# Mutating a minibinder against ketosteroid isomerase

The starting design is a helical minibinder of 94 residues that lays its first two helices against a mostly helical face of its target, ketosteroid isomerase.

Target sequence: MLKNQALIKLAYVAFNARNIDAILEVMHPEVKWPMAWGGGYANGHDEVRDYWEKQWKELDPHVTPVGFRERENGTLEVEVAQLVKDLAGNILFDGKVFHVYVINDGLLQRMEIEQ

Starting design: NSVRERRKRRLKRAINRLQDEIFREIRRVLRDDDEDDEDFDEELDKIADQFQEVVNFFKNNDDLDEDEYEEIIKKLEDILDELRVLREKVKAKQ

Modelled complex:
């Protein structure tokens, strides 16, 4: 649905702007967010904030949604163009990934990253 | 140190404040529109695209002059105006 697409687009815009407070306002208080390179999940707003603040000390990621598809199980799949640089500007990753969202009560509740 | 450098910092702060206000207005539209009105949802989706474009340009271009920062401010002000109009339409529909 277009309302959920706008919600997700807002989260990506806030992420790219490094505005954690704006991102968390669209996340469920019990959000489960996958953590790269160690696995597991950041659970809740405090852990998500800590995860991203640590990430941005070493990486400059950029995420652009380029497609949306509702899956049969009701989750929303987002095709994402992801560009990751180090802090010196060297490209570490430039490719496509998929983000799959569970949305409850107009808030992002869970995300999974797929290749 | 320079007058030009101080003005650029002021312009960047204004951009950040406008971005914050736009985030708040979009969140308010999302919260206030309890019904799935396709026309409002489509309008919000297009505004989100416009906002993403401006944020991406600002984030990816570290070496802008004052005129370019002022152009970004104008685009953000236009987006905010569109959001405020959309929000009033949503409230009027009740």
């Amino acid at each position: 649905m277009l309302k959920n697409q706008a919600l997700i687009k807002l989260a990506y815009v806030a992420f790219n702007a490094r505005n954690i407070d704006a991102i968390l306002e669209v996340m469920h208080p019990e959000v489960k967010w996958p953590m790269a390179w160690g696995g597991g999940y950041a659970n809740g707003h405090d852990e998500v904030r800590d995860y991203w603040e640590k990430q941005w000390k070493e990486l400059d990621p950029h995420v652009t949604p380029v497609g949306f598809r509702e899956r049969e199980n009701g989750t929303l799949e987002v095709e994402v163009a992801q560009l990751v640089k180090d802090l010196a500007g060297n490209i570490l990753f430039d490719g496509k990934v998929f983000h799959v969202y569970v949305i409850n009560d107009g808030l992002l509740q869970r995300m999974e990253i797929e290749q | 140190n320079s007058v030009r450098e101080r003005r650029k910092r002021r312009l960047k702060r204004a951009i950040n404040r406008l971005q914050d206000e736009i985030f708040r207005e979009i969140r308010r539209v999302l919260r206030d529109d309890d019904e799935d009105d396709e026309d409002f949802d489509e309008e919000l989706d297009k505004i989100a695209d416009q906002f993403q474009e401006v944020v991406n340009f600002f984030k990816n271009n570290d070496d802008l002059d004052e005129d370019e920062y002022e152009e970004i401010i104008k685009k953000l002000e236009d987006i905010l105006d569109e959001l405020r109009v959309l929000r009033e339409k949503v409230k009027a529909k009740q």

On binder helix 1, Phe23, Ile26 and Leu30 cover a nonpolar strip that includes the target's Leu7, Leu10 and Val13. Helix 2 adds Phe51, Gln52 and Val55 around target Val13, while its Asp45 and Asp49 form salt bridges with target Lys9.

All structures and binding outcomes here are computer predictions, not measurements. Each variant is built on the best design so far, the incumbent, and compared with it. Mutations are always in the binder.

## Asp41 to Leu, Asp45 to Tyr, Asp49 to Glu

Asp41 rests against the target's Leu2 and Lys3, while Asp45 and Asp49 pair with its Lys9. What happens when all three change?

Result: Predicted binding is sharply reduced, and no reliable pose emerges. Losing the Asp45 salt bridge is one possible cause, though the three effects cannot be separated.

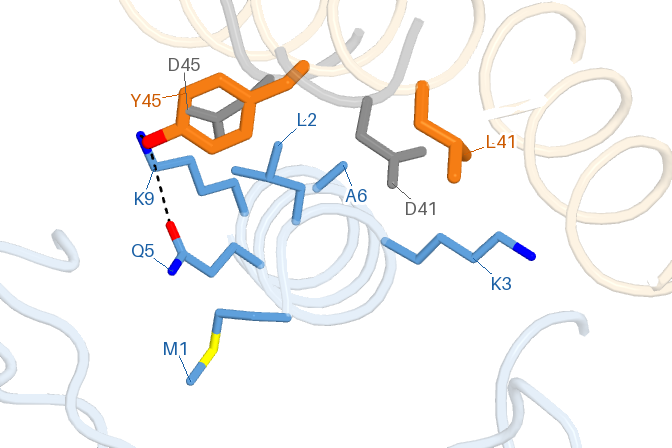
Asp45 to Tyr and Asp41 to Leu near target Leu2, Lys3 and Lys9, with old side chains gray, new ones orange and target residues blue. Dashes in these pictures mark polar contacts in a single prediction; the text counts only contacts that most of the models share.

## Arg27 to Leu, Asn60 to Met

Arg27 hydrogen bonds to the backbone of target Glu25, and Asn60 only grazes target His62. How do two nonpolar replacements fare?

Result: The variant outperforms the start in silico and becomes the incumbent. Leu27 settles against target Leu10 and Val26, Met60 meets His62, and binder Arg31 takes over the bond to Glu25. Binder Phe23 and Asn56 lose some contacts, but the added nonpolar burial plausibly outweighs that.

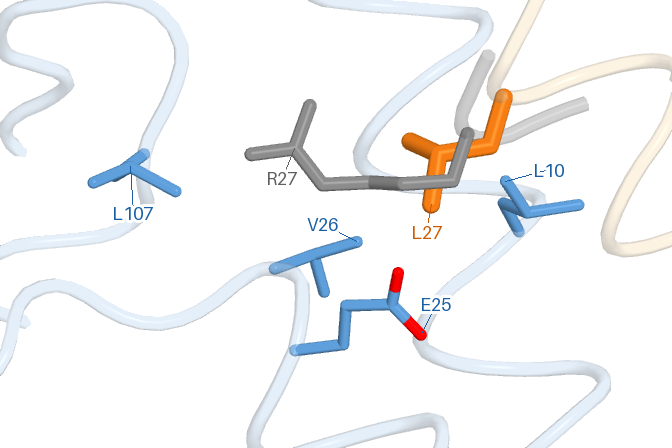
Arg27 to Leu beside target Leu10, Glu25 and Val26.

## Asp34 to Lys, Glu42 to Asp, Asp49 to Asn

Asp34 and Glu42 brush the target's Lys3 and Leu2, respectively, while Asp49 holds a salt bridge to its Lys9. Does a less acidic surface help?

Result: The calculation disfavors it. Lys34 finds no lasting contact, Asp42 stays marginal, and Asn49 hardly reaches Lys9. The likeliest cost is the salt bridge, which a neutral amide cannot make.

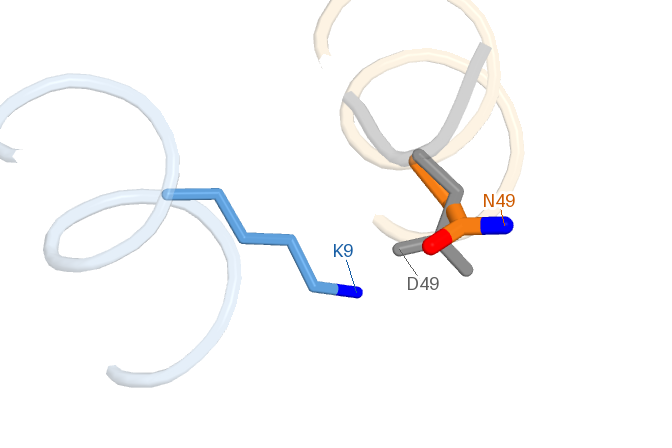
Asp49 to Asn beside target Lys9.

## Phe23 to Pro, Leu27 to Phe, Glu42 to Asp

Phe23 lies against target Leu10 and Ala22, Leu27 against target Leu10 and Val26, and Glu42 skims target Leu2. What does reshaping these positions do?

Result: The variant underperforms badly in silico, with no dependable placement on the target. Proline is the natural suspect, since it removes an aromatic ring and interrupts helical hydrogen bonding, but Phe27 may also crowd its neighbors.

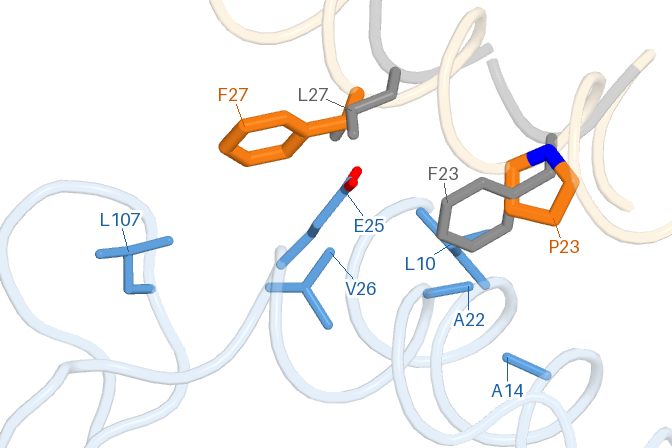
Leu27 to Phe and Phe23 to Pro near target Leu10, Ala22 and Val26.

## Asp20 to Glu, Leu27 to Glu

Asp20 hydrogen bonds to the target's Asn19, and Leu27 covers its Leu10 and Val26. Does glutamate suit these sites?

Result: Predicted binding falls steeply, and the pose becomes uncertain. A charge on that nonpolar patch would probably be costly to bury, and lengthening residue 20 could disturb its hydrogen bond.

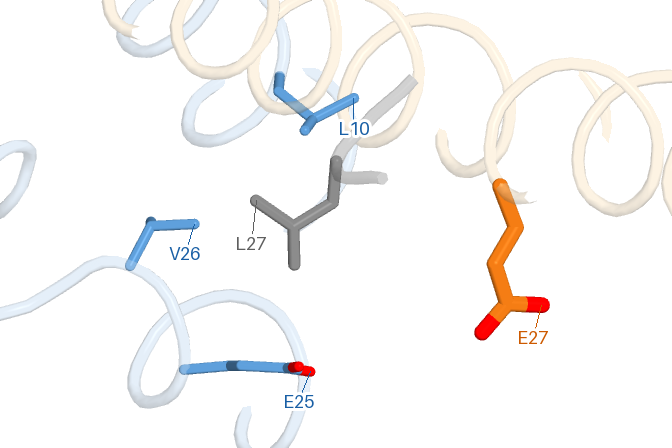
Leu27 to Glu, overlaid on the incumbent's pose, with target Leu10, Glu25 and Val26.

## Asp20 to His, Glu35 to Gly

Asp20 bonds to target Asn19, while Glu35, in the binder's loop, leans on target Lys3. What follows from replacing both acids?

Result: This pair is disfavored by the calculation. His20 and Gly35 keep only faint contact with those partners, and binder Leu27 slips off target Val26, although binder Asn56 gains contact with target His62. Either mutation could be loosening the fit.

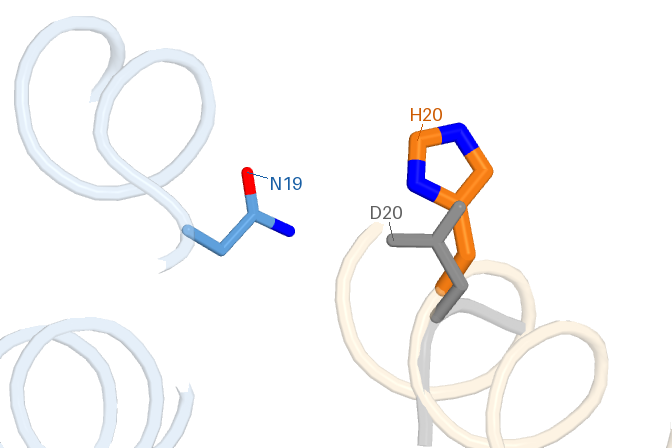
Asp20 to His beside target Asn19.

## Gln52 to Met, Lys59 to Tyr

In the incumbent, Gln52 touches the target's Val13 and Pro65, and Lys59 its Ala17. Are more hydrophobic side chains a better match?

Result: The calculation strongly disfavors the variant and yields no trustworthy pose. Tyrosine may be too bulky at position 59, but there are no contacts to confirm that.

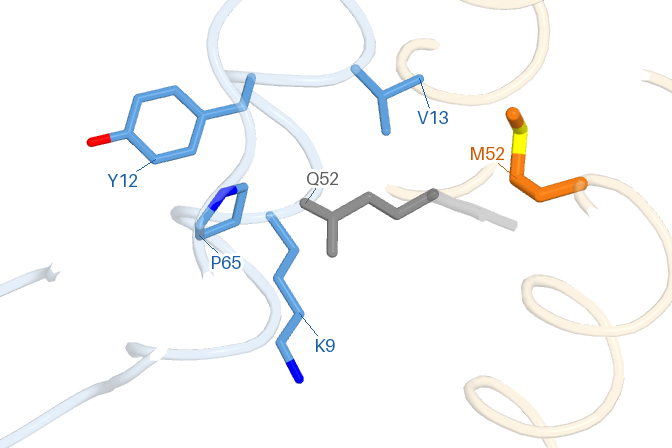
Gln52 to Met, overlaid on the incumbent's pose, near target Val13 and Pro65.

## Glu35 to Trp, Gln52 to Val

Glu35 sits against target Lys3, and Gln52 against target Val13 and Pro65. How do a large ring and a short, branched side chain compare?

Result: Predicted binding is greatly reduced, with no clear docking arrangement. Tryptophan removes an acid near a lysine, and valine is a poor helix former, so either could contribute.

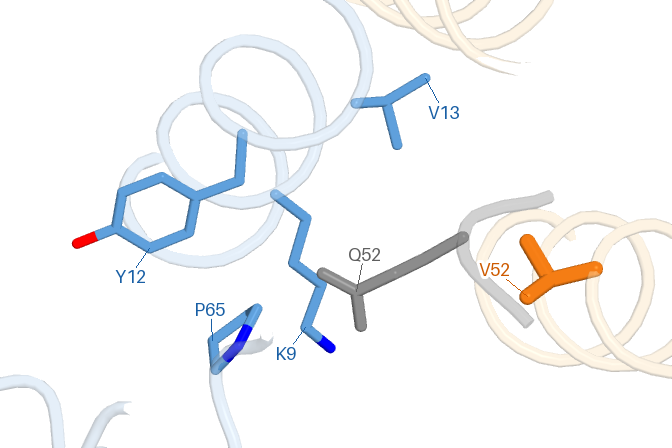
Gln52 to Val, superimposed on the incumbent's pose, near target Val13 and Pro65.

## Glu35 to Asp, Asp49 to Glu, Gln52 to Leu

Glu35 contacts the target's Lys3, Asp49 its Lys9, and Gln52 its Val13 and Pro65. What if every charge is kept but the shapes change?

Result: The variant underperforms by a wide margin in silico and has no convincing pose. A shorter acid at position 35 might reach Lys3 less well, but the contacts do not explain so large a drop.

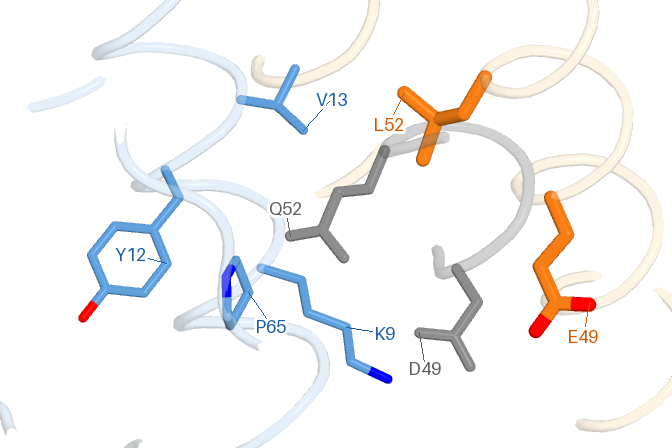
Gln52 to Leu and Asp49 to Glu, overlaid on the incumbent's pose, with target Lys9, Val13 and Pro65.

## Val55 to Ser

Val55 rests on target Val13. What does a smaller, polar residue do here?

Result: Predicted binding is improved, and Ser55 joins the incumbent. Serine still touches Val13, while binder Gln52 gains target Lys9 and binder Lys59 bonds to the backbone of target Asn16. Binder Leu27 loses target Leu10. The smaller side chain may let helix 2 settle into a better position.

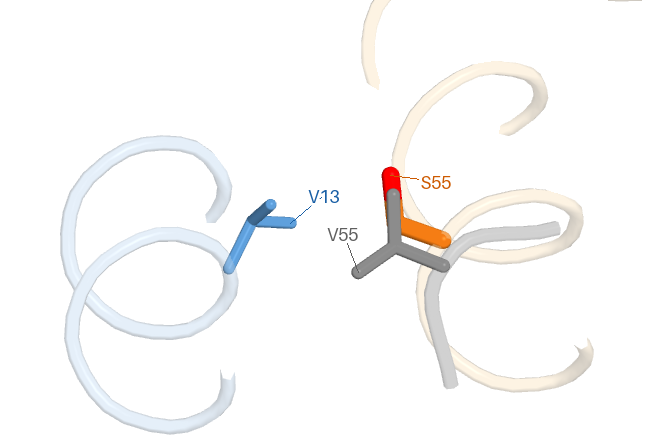
Val55 to Ser beside target Val13.

## Leu30 to Ile

Leu30 nestles against target Lys3 and Leu7. Does moving its branch point matter?

Result: Predicted binding is essentially unchanged, so the incumbent keeps Leu30. Isoleucine holds on to Leu7 and trades Lys3 for target Ala6, apparently an even exchange.

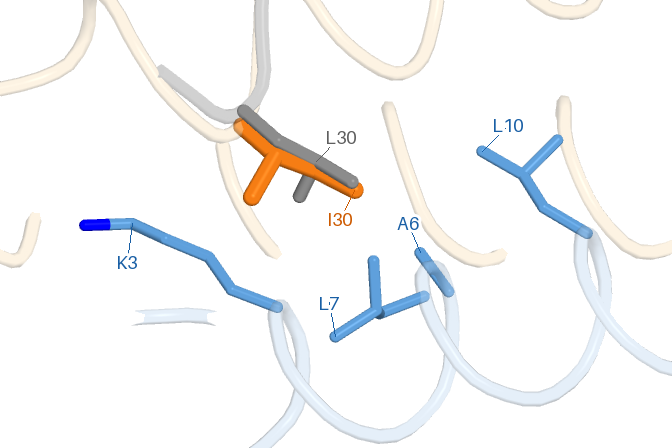
Leu30 to Ile among target Lys3, Ala6 and Leu7.

## Leu30 to Ile, Asp49 to Glu, Lys59 to Thr

Leu30 touches target Lys3 and Leu7, and Asp49 pairs with target Lys9. Lys59 bonds to the target's Asn16 backbone and lies near its positively charged Arg18. How does this combination fare?

Result: It is favored by the calculation, and all three mutations are carried forward. Ile30 contacts target Ala6 and Leu7 and makes a backbone hydrogen bond to Lys3. Glu49 keeps the salt bridge, and Thr59 fits against target Asn16 and Ala17.

Elsewhere, binder Phe23 gains target Val26, binder Leu27 regains target Leu10, and binder Glu35 forms a salt bridge with Lys3. Since Ile30 alone is neutral, relief of repulsion from Arg18 is an appealing explanation, though Glu49 or the combination could be responsible.

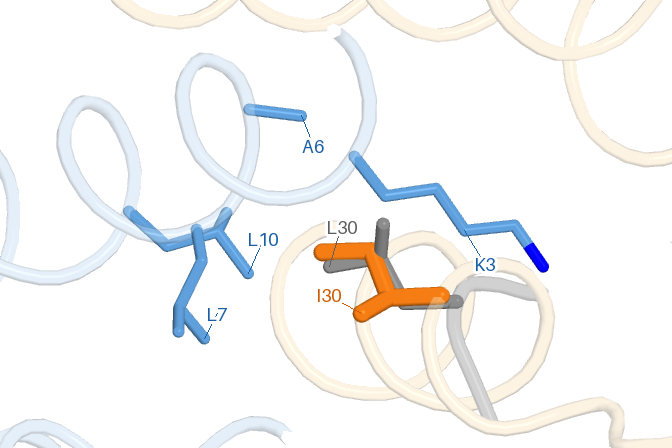
Leu30 to Ile with target Lys3, Ala6, Leu7 and Leu10.

## Glu42 to Lys, Leu44 to Val

Glu42 lies at the fringe of target Leu2, and Leu44 covers target Ala6. What comes of reversing one charge and trimming a leucine?

Result: The variant ties in silico, and the incumbent stays. Lys42 remains peripheral, Val44 scarcely reaches Ala6, and binder Leu27 and Ile30 lose some nonpolar contact. Binder Asp33 replaces Glu35 as the partner of target Lys3, which may compensate.

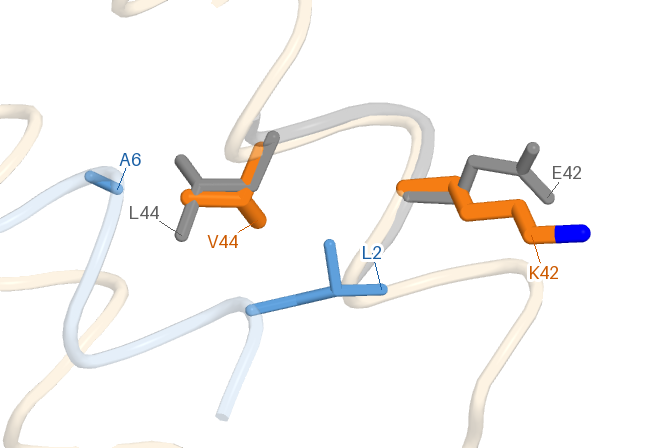
Leu44 to Val and Glu42 to Lys near target Leu2 and Ala6.

## Arg10 to Glu, Lys46 to Glu, Lys75 to Gln

These residues, one on each binder helix, have no persistent contact with the target. Does a more negative overall charge matter?

Result: The calculation shows no real preference, and the mutations are dropped. The new residues also stay clear of the target, suggesting that charge at these sites matters little.

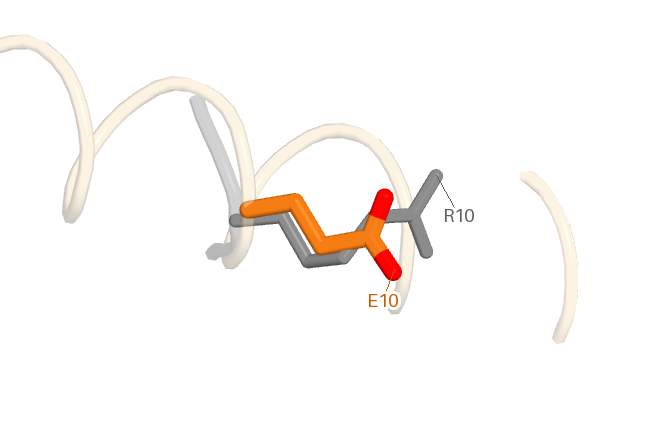
Arg10 to Glu, with no target residue near enough to show.

## Gln52 to Leu

Gln52 now touches target Lys9, Val13 and Pro65. What does leucine do on its own?

Result: Predicted binding holds about level, so Gln52 stays. Leucine keeps Val13 and Pro65 but loses Lys9, and target Lys3 again switches from binder Glu35 to Asp33. The glutamine's amide appears dispensable in this background.

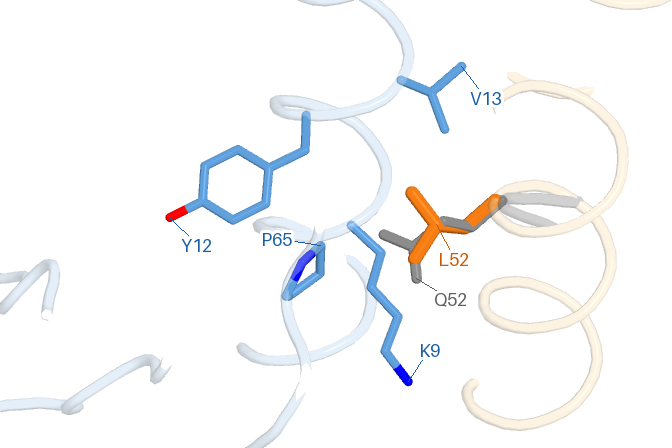
Gln52 to Leu among target Lys9, Tyr12, Val13 and Pro65.

## Val3 to His, Glu42 to Lys, Gln52 to Leu

Val3 has no stable target contact, Glu42 grazes target Leu2, and Gln52 meets target Lys9, Val13 and Pro65. Do the three mutations together shift the balance?

Result: The variant performs much like the incumbent in silico and is set aside. His3 stays off the interface, Lys42 leans on Leu2, and Leu52 retains Val13 and Pro65. Binder Asp33 and Asp41 pair with target Lys3 in place of Glu35, while binder Leu44 loses target Ala6. Gains and losses seem to cancel.

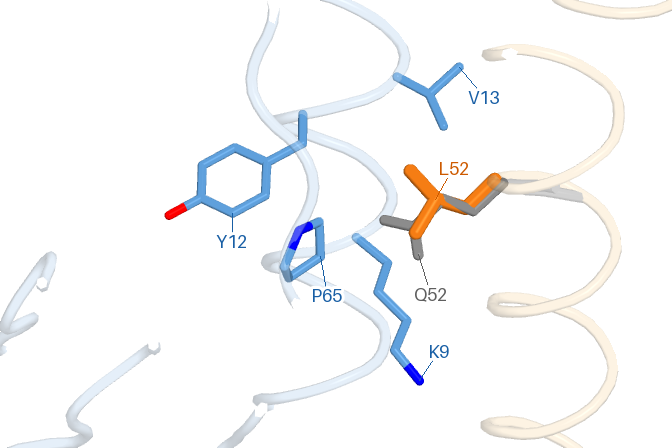
Gln52 to Leu beside target Lys9, Val13 and Pro65.

## Asp41 to Gln, Gln52 to Leu

Asp41 lies against the target's Leu2 and Lys3, and Gln52 against its Lys9, Val13 and Pro65. What happens when the leucine comes with a neutral residue 41?

Result: Predicted binding is about the same, leaving the incumbent in place. Gln41 keeps both neighbors and Leu52 keeps Val13 and Pro65, though binder Glu35 loses its backbone hydrogen bond to Lys3. Position 41 seems not to need a charge.

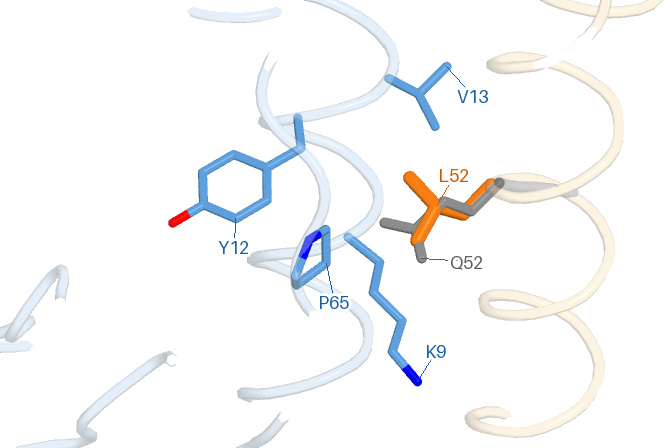
Gln52 to Leu near target Tyr12, Val13 and Pro65.

## The final design

The best design carries Arg27 to Leu, Leu30 to Ile, Asp49 to Glu, Val55 to Ser, Lys59 to Thr and Asn60 to Met. It far outperforms the start in silico, and its interface is predicted with confidence.

Final sequence: NSVRERRKRRLKRAINRLQDEIFREILRVIRDDDEDDEDFDEELDKIAEQFQEVSNFFTMNDDLDEDEYEEIIKKLEDILDELRVLREKVKAKQ

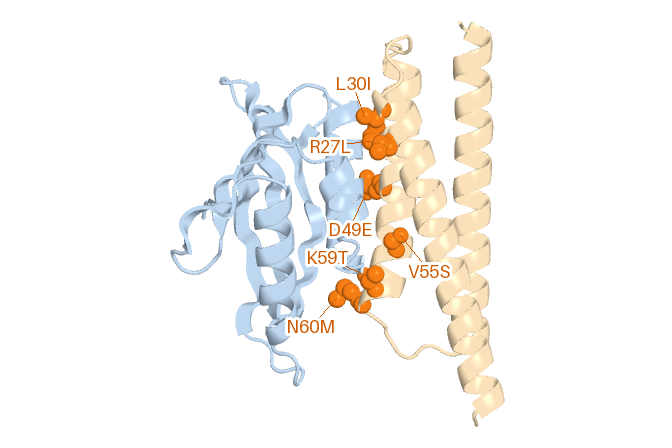
The final complex, with the target pale blue, the binder pale orange and side chains that differ from the start as orange spheres.

## What this target wants from a binder

The predictions favor a nonpolar center. Binder Phe23, Ile26, Leu27 and Phe51 surround target Leu10, and either leucine or isoleucine at position 30 covers target Leu7. Along helix 2, glutamine or leucine at 52 and a small serine at 55 suit target Val13. Thr59 by target Asn16 and Ala17, and Met60 on target His62, belong to favored variants, though neither is tested alone.

Around that center, the favored designs supply polar partners: acids at binder positions 45 and 49 for target Lys9, an acidic loop residue for target Lys3, Asp20 for target Asn19, and Arg31 for the backbone of target Glu25. Charge at binder positions 41 and 42 looks flexible.

The disfavored variants all carry several mutations, so what to avoid is less certain. The predictions argue against proline at binder position 23, a charge or a large ring at 27, a bulky aromatic at 59, and removing the acids at 20, 35, 45 or 49.